Side-chain replacements in a nanobody designed against a Sphingomonas DUF3077 protein

The starting design was a nanobody (VHH) modelled against a largely helical surface of a DUF3077 domain-containing protein from Sphingomonas. All structures and binding outcomes described here were computed, not measured.

Target sequence: MTNTRDRLSDADQAVTAVANCIASVALGFAEAGQIEAANKMMNLFEQLNNQLLPPGHYRNWLQSAVDAHRIGLKTSGLDDRQS

Starting nanobody sequence: QVQLVESGGGLVQAGGSLRLSCAVSGRTGFIYAMGWFRQAPGKEREFVAGINTSDGSTYVADSAKGRFTISRDNAKNSVYLQMDSLKPEDTALYYCAASLLGIEPLIRLDYFYLYWGQGTQVTVSS

Backbone model:
Amino acid sequence: MTNTRDRLSDADQAVTAVANCIASVALGFAEAGQIEAANKMMNLFEQLNNQLLPPGHYRNWLQSAVDAHRIGLKTSGLDDRQS
Amino acid sequence: QVQLVESGGGLVQAGGSLRLSCAVSGRTGFIYAMGWFRQAPGKEREFVAGINTSDGSTYVADSAKGRFTISRDNAKNSVYLQMDSLKPEDTALYYCAASLLGIEPLIRLDYFYLYWGQGTQVTVSS
């Protein structure tokens, strides 16, 4: 049905909320100068996402939050130095 | 964090034009989508236009297609909504919204956006 395709399911809304929460928390740590902690948290989140969800759009949506965090750090000049 | 401030609203006669601006401050490099929503009294908030900030793709609601254009100025950290051929039914409080997420299918949905401005009133008289 056309109108049902324009609405988020309860699961879609929940997964979107998780993606927003994790992206916001990581940004908060980065703004506080805790770049290493933000990165460790996102690395763990990525590992758990791959472990707990099968390939599919929910795994991809949550991966988008991880990707956004990493790119945002580089764009903002906040990423850690590499030796 | 991220803060959004809308401007450019006002009173305009039907057939006229307005340009809304959304000034974005804070960690703007973490914003992957921007959108404009509107809410008239007694109605649900509805999508008007959106832009993916990574590839520049734009999305416009059917009710505004051909009349409204969303654009972005990276140098000024601003997003604009050009509204032409305005109608009385366009009268609403217009909100700018921003998302930390790059999920294209969700760009039309208000739950996708985490940051919201306070809104700017657009009133179109006949």

Residues are numbered sequentially along each chain, without an antibody numbering scheme. In the binder's CDR1, Arg27 lay against target Leu27 and Glu31, Phe30 against target Leu27, His69, Gly72 and Leu73, and Tyr32 against target Ala68 and Ile71. In CDR3, Leu100, Leu101, Ile103 and Leu106 covered a patch that included target Ala19, Ala23, Trp61 and Ala65, and the Gly102 backbone hydrogen-bonded to target Ser64. Binder Leu109 and Tyr111 reached the target's N-terminal loop around Leu8. This design served as the first lead.

1. Binder Leu101 to Gln and Leu106 to Tyr together ranked lower than the starting design. Leu101 had rested on target Ala19, Asn20 and Ala65, and Leu106 on target Thr16 and Trp61. The variant could not be placed reliably. A polar amide may suit the alanine-lined site poorly, but the two replacements were not separated.

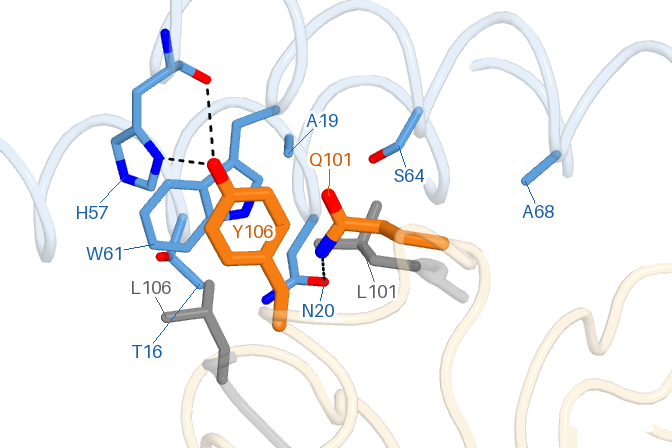
Leu101 to Gln and Leu106 to Tyr near target Thr16, Ala19, Asn20 and Trp61, with old side chains gray, new ones orange and target residues blue. In every panel, a dashed line is a polar contact in that particular model; some don't hold up in repeat predictions, and the text doesn't count them.

2. The combination of Phe30 to Ser, Leu101 to Thr and Tyr111 to Asp was expected to reduce affinity. The original side chains had touched separate areas, around target Leu73, Ala19 and Leu8 respectively, and no dependable binding mode emerged without them. The loss of nonpolar surface in several places was a plausible cause.

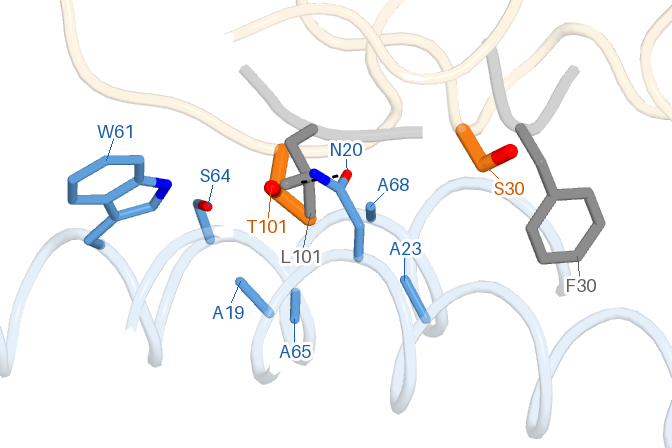
Leu101 to Thr and Phe30 to Ser, with target Ala19, Asn20, Ala65 and Ala68.

3. A variant carrying Leu101 to Asn, Ile103 to Phe and Leu109 to Ser ranked lower. In the current lead, these positions contacted the target around Ala19, Trp61 and Leu8 respectively. The variant's placement was uncertain, so the shortened, polar side chains could not be told apart from the added ring as causes.

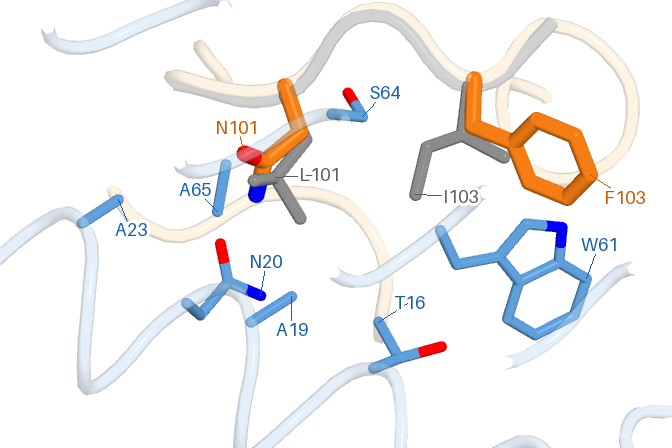
Leu101 to Asn and Ile103 to Phe, overlaid on the earlier design's pose beside target Ala19, Asn20, Trp61 and Ser64.

4. On its own, Ile103 to Thr ranked below the current lead. The isoleucine had lain against target Trp61 and Ser64. Threonine keeps the branched shape but is smaller and more polar. It was unfavorable in this background, although the lack of a trustworthy modelled complex left the reason open.

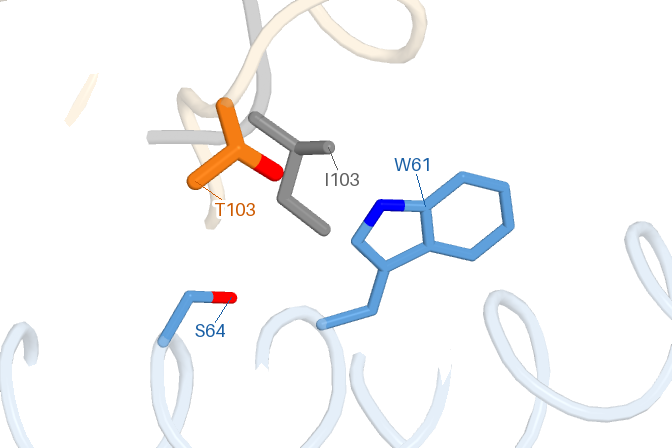
Ile103 to Thr beside target Trp61 and Ser64.

5. Binder Arg27 to Leu was expected to enhance affinity, and the variant became the current lead. The leucine kept the contacts with target Leu27 and Glu31 and added target Ala30, while binder Ile103 lost contact with target Ser64. The arginine had shown no salt bridge to Glu31, so a compact hydrocarbon probably served this partly nonpolar patch better than a long, charged chain.

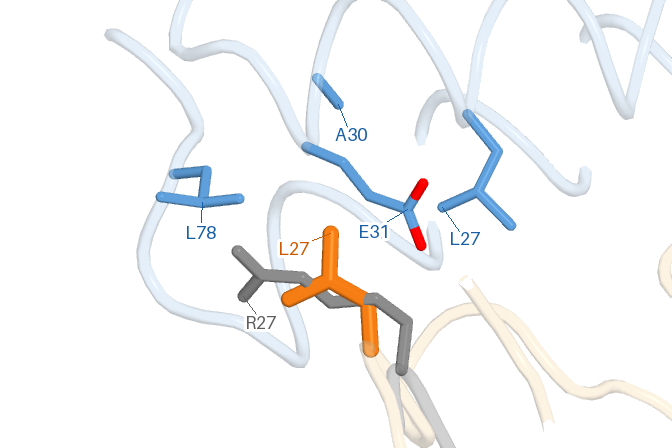
Binder Arg27 to Leu among target Leu27, Ala30 and Glu31.

6. With Leu100 to Ala, the design ranked lower. The leucine had covered target Ala23, Ser24 and Leu27, whereas alanine only grazed target Ala23 and Ala68. Hydrogen bonds appeared from binder Tyr32 to the target backbone and from the binder's Phe112 backbone to target Asn20, but they apparently did not make up for the lost hydrophobic packing.

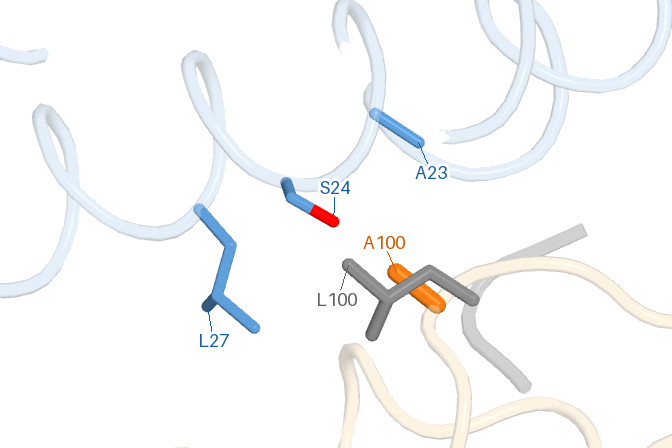
Leu100 to Ala opposite target Ala23, Ser24 and Leu27.

7. Gly29 to Asp with Leu109 to Tyr ranked higher, and both were carried forward. Asp29 settled against target Thr75 and Ser76, which glycine had scarcely reached. Leu109 had touched only target Leu8 in the preceding lead, whereas Tyr109 spanned target Asp6, Arg7 and Leu8 and hydrogen-bonded to the Arg5 backbone. A ring bearing a hydroxyl plausibly suits such a loop, though either replacement could have produced the gain. Binder Tyr32 also gained hydrogen bonds to the target backbone, and Phe30 exchanged target His69 for Leu78.

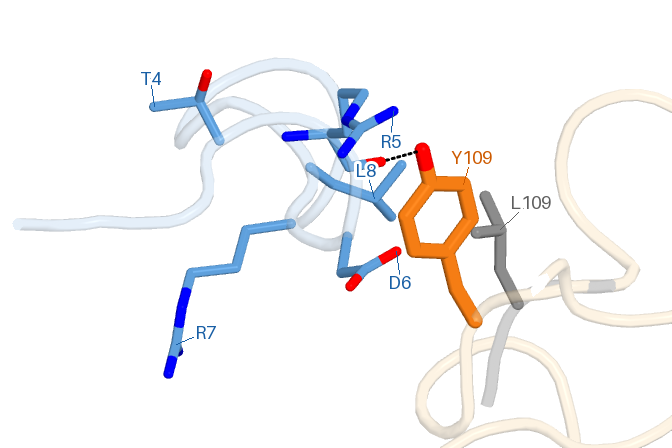
Leu109 to Tyr along target Arg5, Asp6, Arg7 and Leu8.

8. Together, Asp29 to Arg, Ser99 to Ala and Tyr109 to Asp were expected to reduce affinity sharply. No reliable complex was obtained. Ser99 had only brushed target Asn20, so the reversed charge beside target Thr75 and Ser76, or the exchange of a ring for a carboxylate near target Asp6, seemed likelier causes.

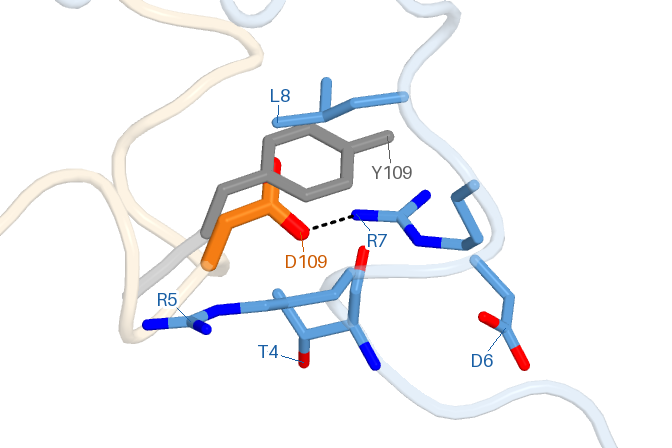
Tyr109 to Asp beside the target segment from Thr4 to Leu8.

9. The single replacement Leu101 to Phe ranked lower. The ring retained target Ala19, Asn20 and Ala65 and added Ser64, while binder Phe30 and Tyr32 picked up target His69 and Ile71 respectively. The added contacts did not explain the decline. One possibility was that a flat, rigid ring fitted this site less well than leucine.

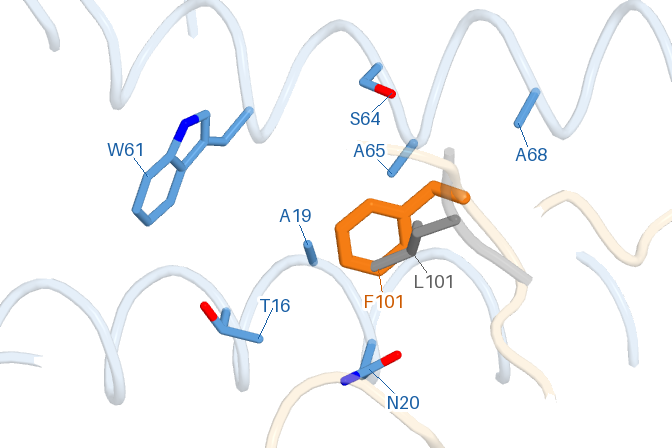
Leu101 to Phe among target Ala19, Asn20, Ser64 and Ala65.

10. A variant combining Phe30 to Met, Leu106 to Trp and Tyr109 to Ser ranked far lower. It gave up one ring against target Leu27, Gly72 and Leu73 and another along the target's N-terminal loop, while adding bulk near target Thr16 and Trp61. Any of these could have mattered, and the model offered no settled arrangement to inspect.

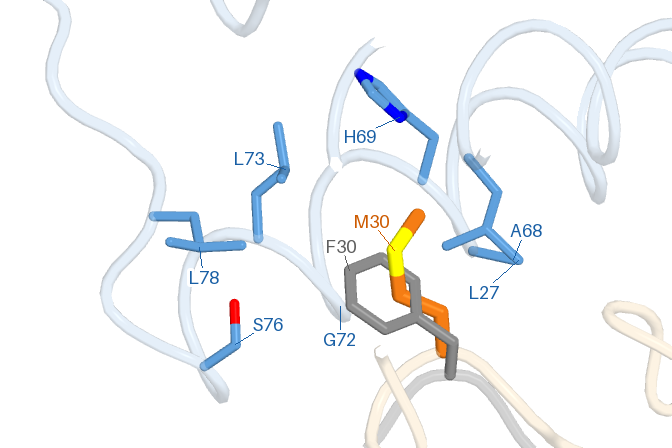
Phe30 to Met near target Leu27, Gly72, Leu73 and Leu78.

11. Asp29 to Phe, Ile103 to Met and Tyr115 to Gln were jointly expected to reduce affinity by a wide margin. Asp29 had met target Thr75 and Ser76, Ile103 had met target Trp61 and Ser64, and Tyr115 had made only glancing contact with target Leu27. The variant's position on the target was unresolved, and no single cause could be assigned.

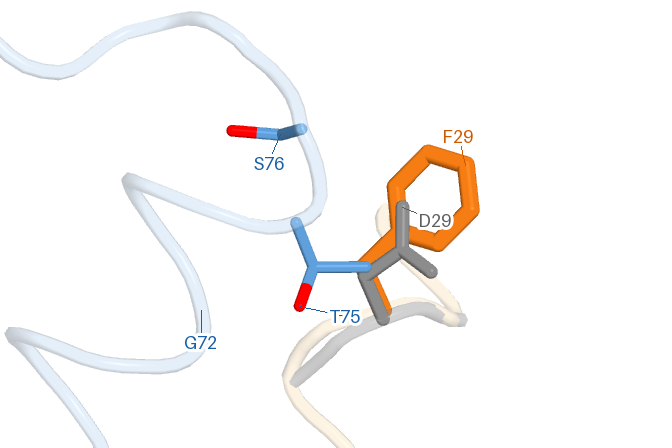
Asp29 to Phe beside target Gly72, Thr75 and Ser76.

12. Phe30 to Trp with Tyr32 to Asn left the ranking essentially unchanged, and the current lead was retained. Trp30 kept target Leu27, Gly72 and Leu73 but traded Ser76 and Leu78 for Ala30 and His69. Asn32 lost the tyrosine's hydrogen bonds to the backbone of target Ala68 and Gly72 and hardly reached the helix. The two effects may have cancelled, or both may have been small.

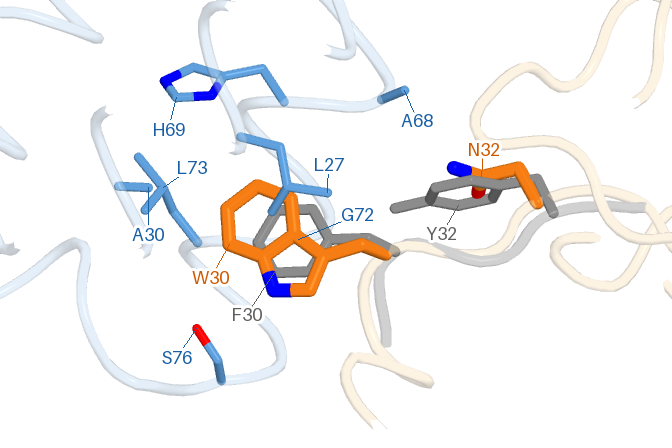
Phe30 to Trp and Tyr32 to Asn, with target Leu27, Ala30, Ala68, His69 and Gly72.

13. Thr53 to Trp, Asp110 to Gln and Tyr111 to Glu produced a variant that ranked higher and became the current lead. Glu111 formed a salt bridge with target Arg5 and touched Leu8, while keeping the contact with target Gln13 and the backbone hydrogen bond to target Asn20. Gln110 and the binder's framework Glu44 also came against Arg5, and binder Leu114 left Asn20. Moving the negative charge from position 110 to 111 plausibly matched the arginine better, although no replacement was isolated. Position 53, in CDR2, made no persistent target contact before or after.

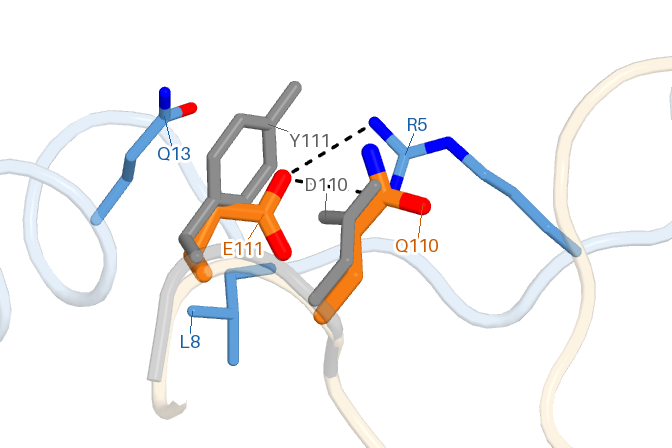
Tyr111 to Glu and Asp110 to Gln near target Arg5, Leu8 and Gln13.

14. Pairing Phe30 to Trp with Ile103 to Thr was expected to reduce affinity greatly. Trp30 again reached target Ala30 and His69 in place of Ser76 and Leu78, and Thr103 stayed on target Trp61 while hydrogen-bonding to Ser64. Elsewhere, binder Glu44 lost target Arg5 and binder Leu106 lost target Thr16. These modest changes did not readily account for so large a decline.

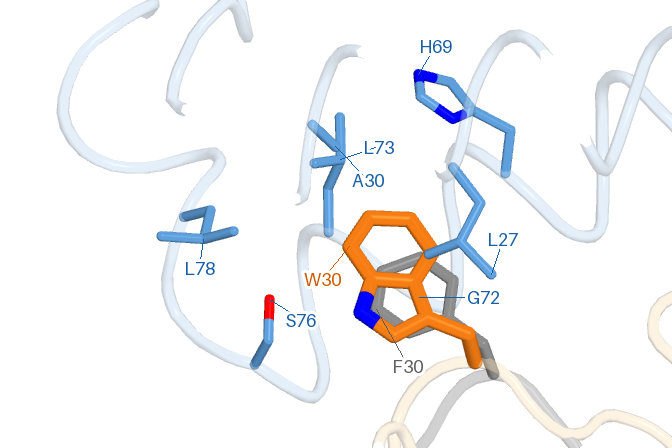
Phe30 to Trp among target Leu27, Ala30, His69, Gly72 and Leu73.

15. With Phe30 to Trp, Tyr32 to Asn and Ile103 to Thr, the design ranked higher, and all three entered the current lead. Trp30 made the same contacts as in variant 14, and Asn32 only skimmed target Ala68 and Ile71. Thr103 lay against target Trp61 and Ser64, with a hydrogen bond to the serine that isoleucine could not form. Binder Leu114 regained target Asn20, while the binder's Gln1 backbone lost a hydrogen bond to target Glu31. This variant differed from variant 14 only by Asn32 and from variant 12 only by Thr103, so the replacements appeared to depend on one another. A smaller residue at 32 may have let the other two seat together.

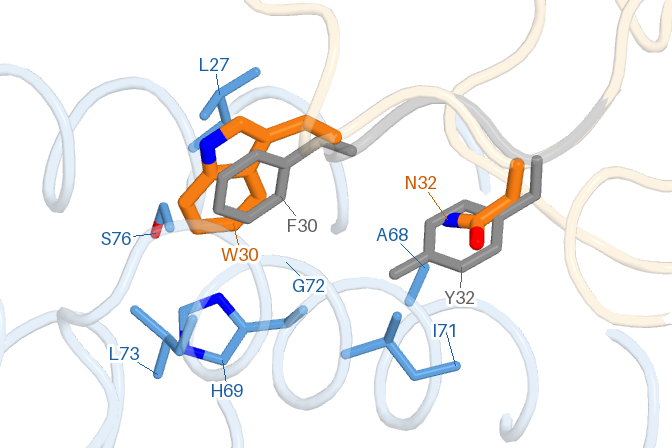
Phe30 to Trp and Tyr32 to Asn beside target Leu27, Ala68, His69, Ile71 and Gly72.

16. The set Thr103 to Phe, Tyr109 to Ser and Gln110 to Glu ranked far below the current lead. Phe103 added target Asn60 but lost the hydrogen bond to Ser64. Ser109 retained only target Leu8, and Glu110 no longer held target Arg5. Binder Arg108 also lost its salt bridge to target Asp6, and Leu106 its contact with target Thr16. A looser hold on the N-terminal loop probably contributed.

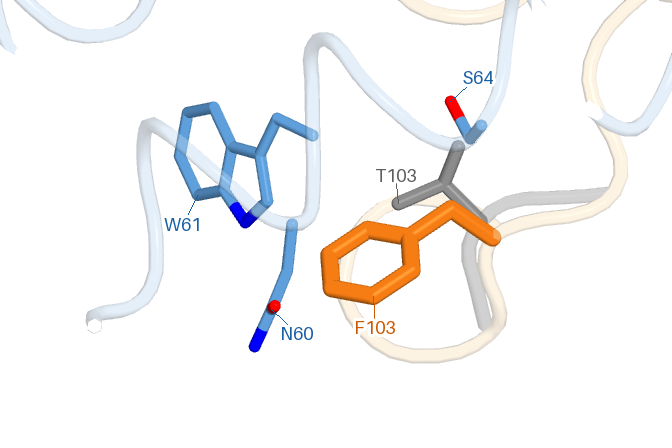
Thr103 to Phe against target Asn60, Trp61 and Ser64.

17. Asp29 to Ser, Leu100 to Phe and Leu101 to Ile were together expected to reduce affinity substantially. All three positions kept their target partners, and Ile101 added target Ser64. Binder Glu111 lost its backbone hydrogen bond to target Asn20 but gained a salt bridge to Arg7, and binder Ser99 gained a hydrogen bond to Asn20. The contacts gave no clear explanation, though the altered shapes at 100 and 101 may have fitted the helices less closely.

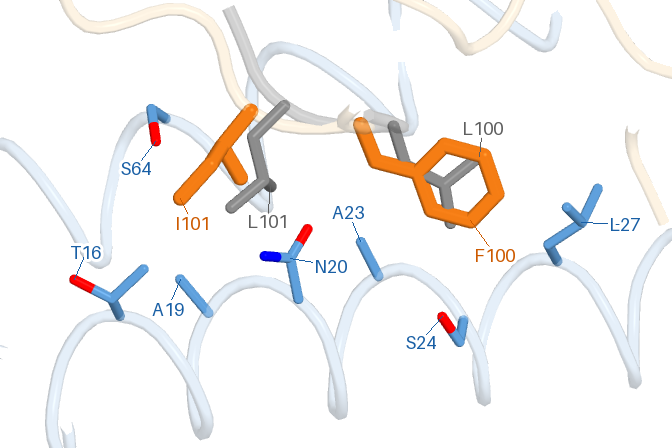
Leu101 to Ile and Leu100 to Phe over target Ala19, Asn20, Ala23, Ser24 and Leu27.

Variant 15 was the best design overall. It ranked far higher than the starting design, and its interface was predicted with confidence. It carried Arg27 to Leu, Gly29 to Asp, Phe30 to Trp, Tyr32 to Asn, Thr53 to Trp, Ile103 to Thr, Leu109 to Tyr, Asp110 to Gln and Tyr111 to Glu.

Final nanobody sequence: QVQLVESGGGLVQAGGSLRLSCAVSGLTDWINAMGWFRQAPGKEREFVAGINWSDGSTYVADSAKGRFTISRDNAKNSVYLQMDSLKPEDTALYYCAASLLGTEPLIRYQEFYLYWGQGTQVTVSS

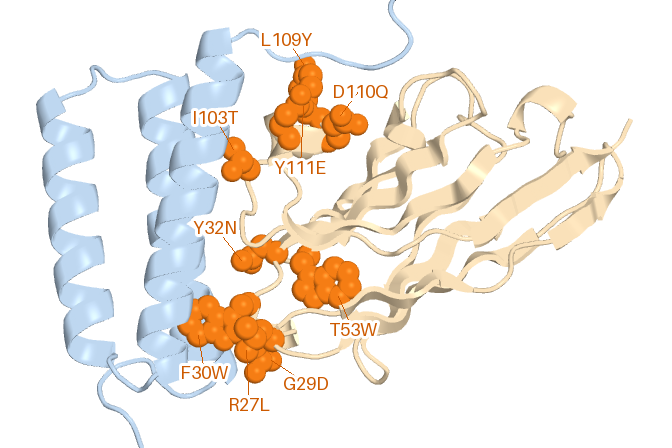
The whole final complex, with the target pale blue, the binder pale orange and side chains that differ from the start as orange spheres.

On the target's helices, the predictions favored well-fitted hydrophobic side chains. Binder Leu100 and Leu101 covered the surface around target Ala19, Ala23 and Ala65, and Leu106 met target Thr16 and Trp61. In CDR1, leucine at 27 and an aromatic ring at 30 shared target Leu27, with Asp29 against target Thr75 and Ser76. Position 103 was best served by a compact, branched residue against target Trp61 and Ser64, with threonine favored only alongside both Trp30 and Asn32.

At the target's N-terminal loop, the predictions favored designs with tyrosine at 109, glutamine at 110 and complementary charges: binder Glu111 and Glu44 toward target Arg5, Glu44 also toward target Arg7, and binder Arg108 toward target Asp6. They argued against shrinking Leu100 or enlarging Leu101 to phenylalanine. Less directly, because these came with other replacements, they also disfavored polar residues or isoleucine at 101, phenylalanine at 100 or 103, aromatic residues at 106, and serine or aspartate at 109.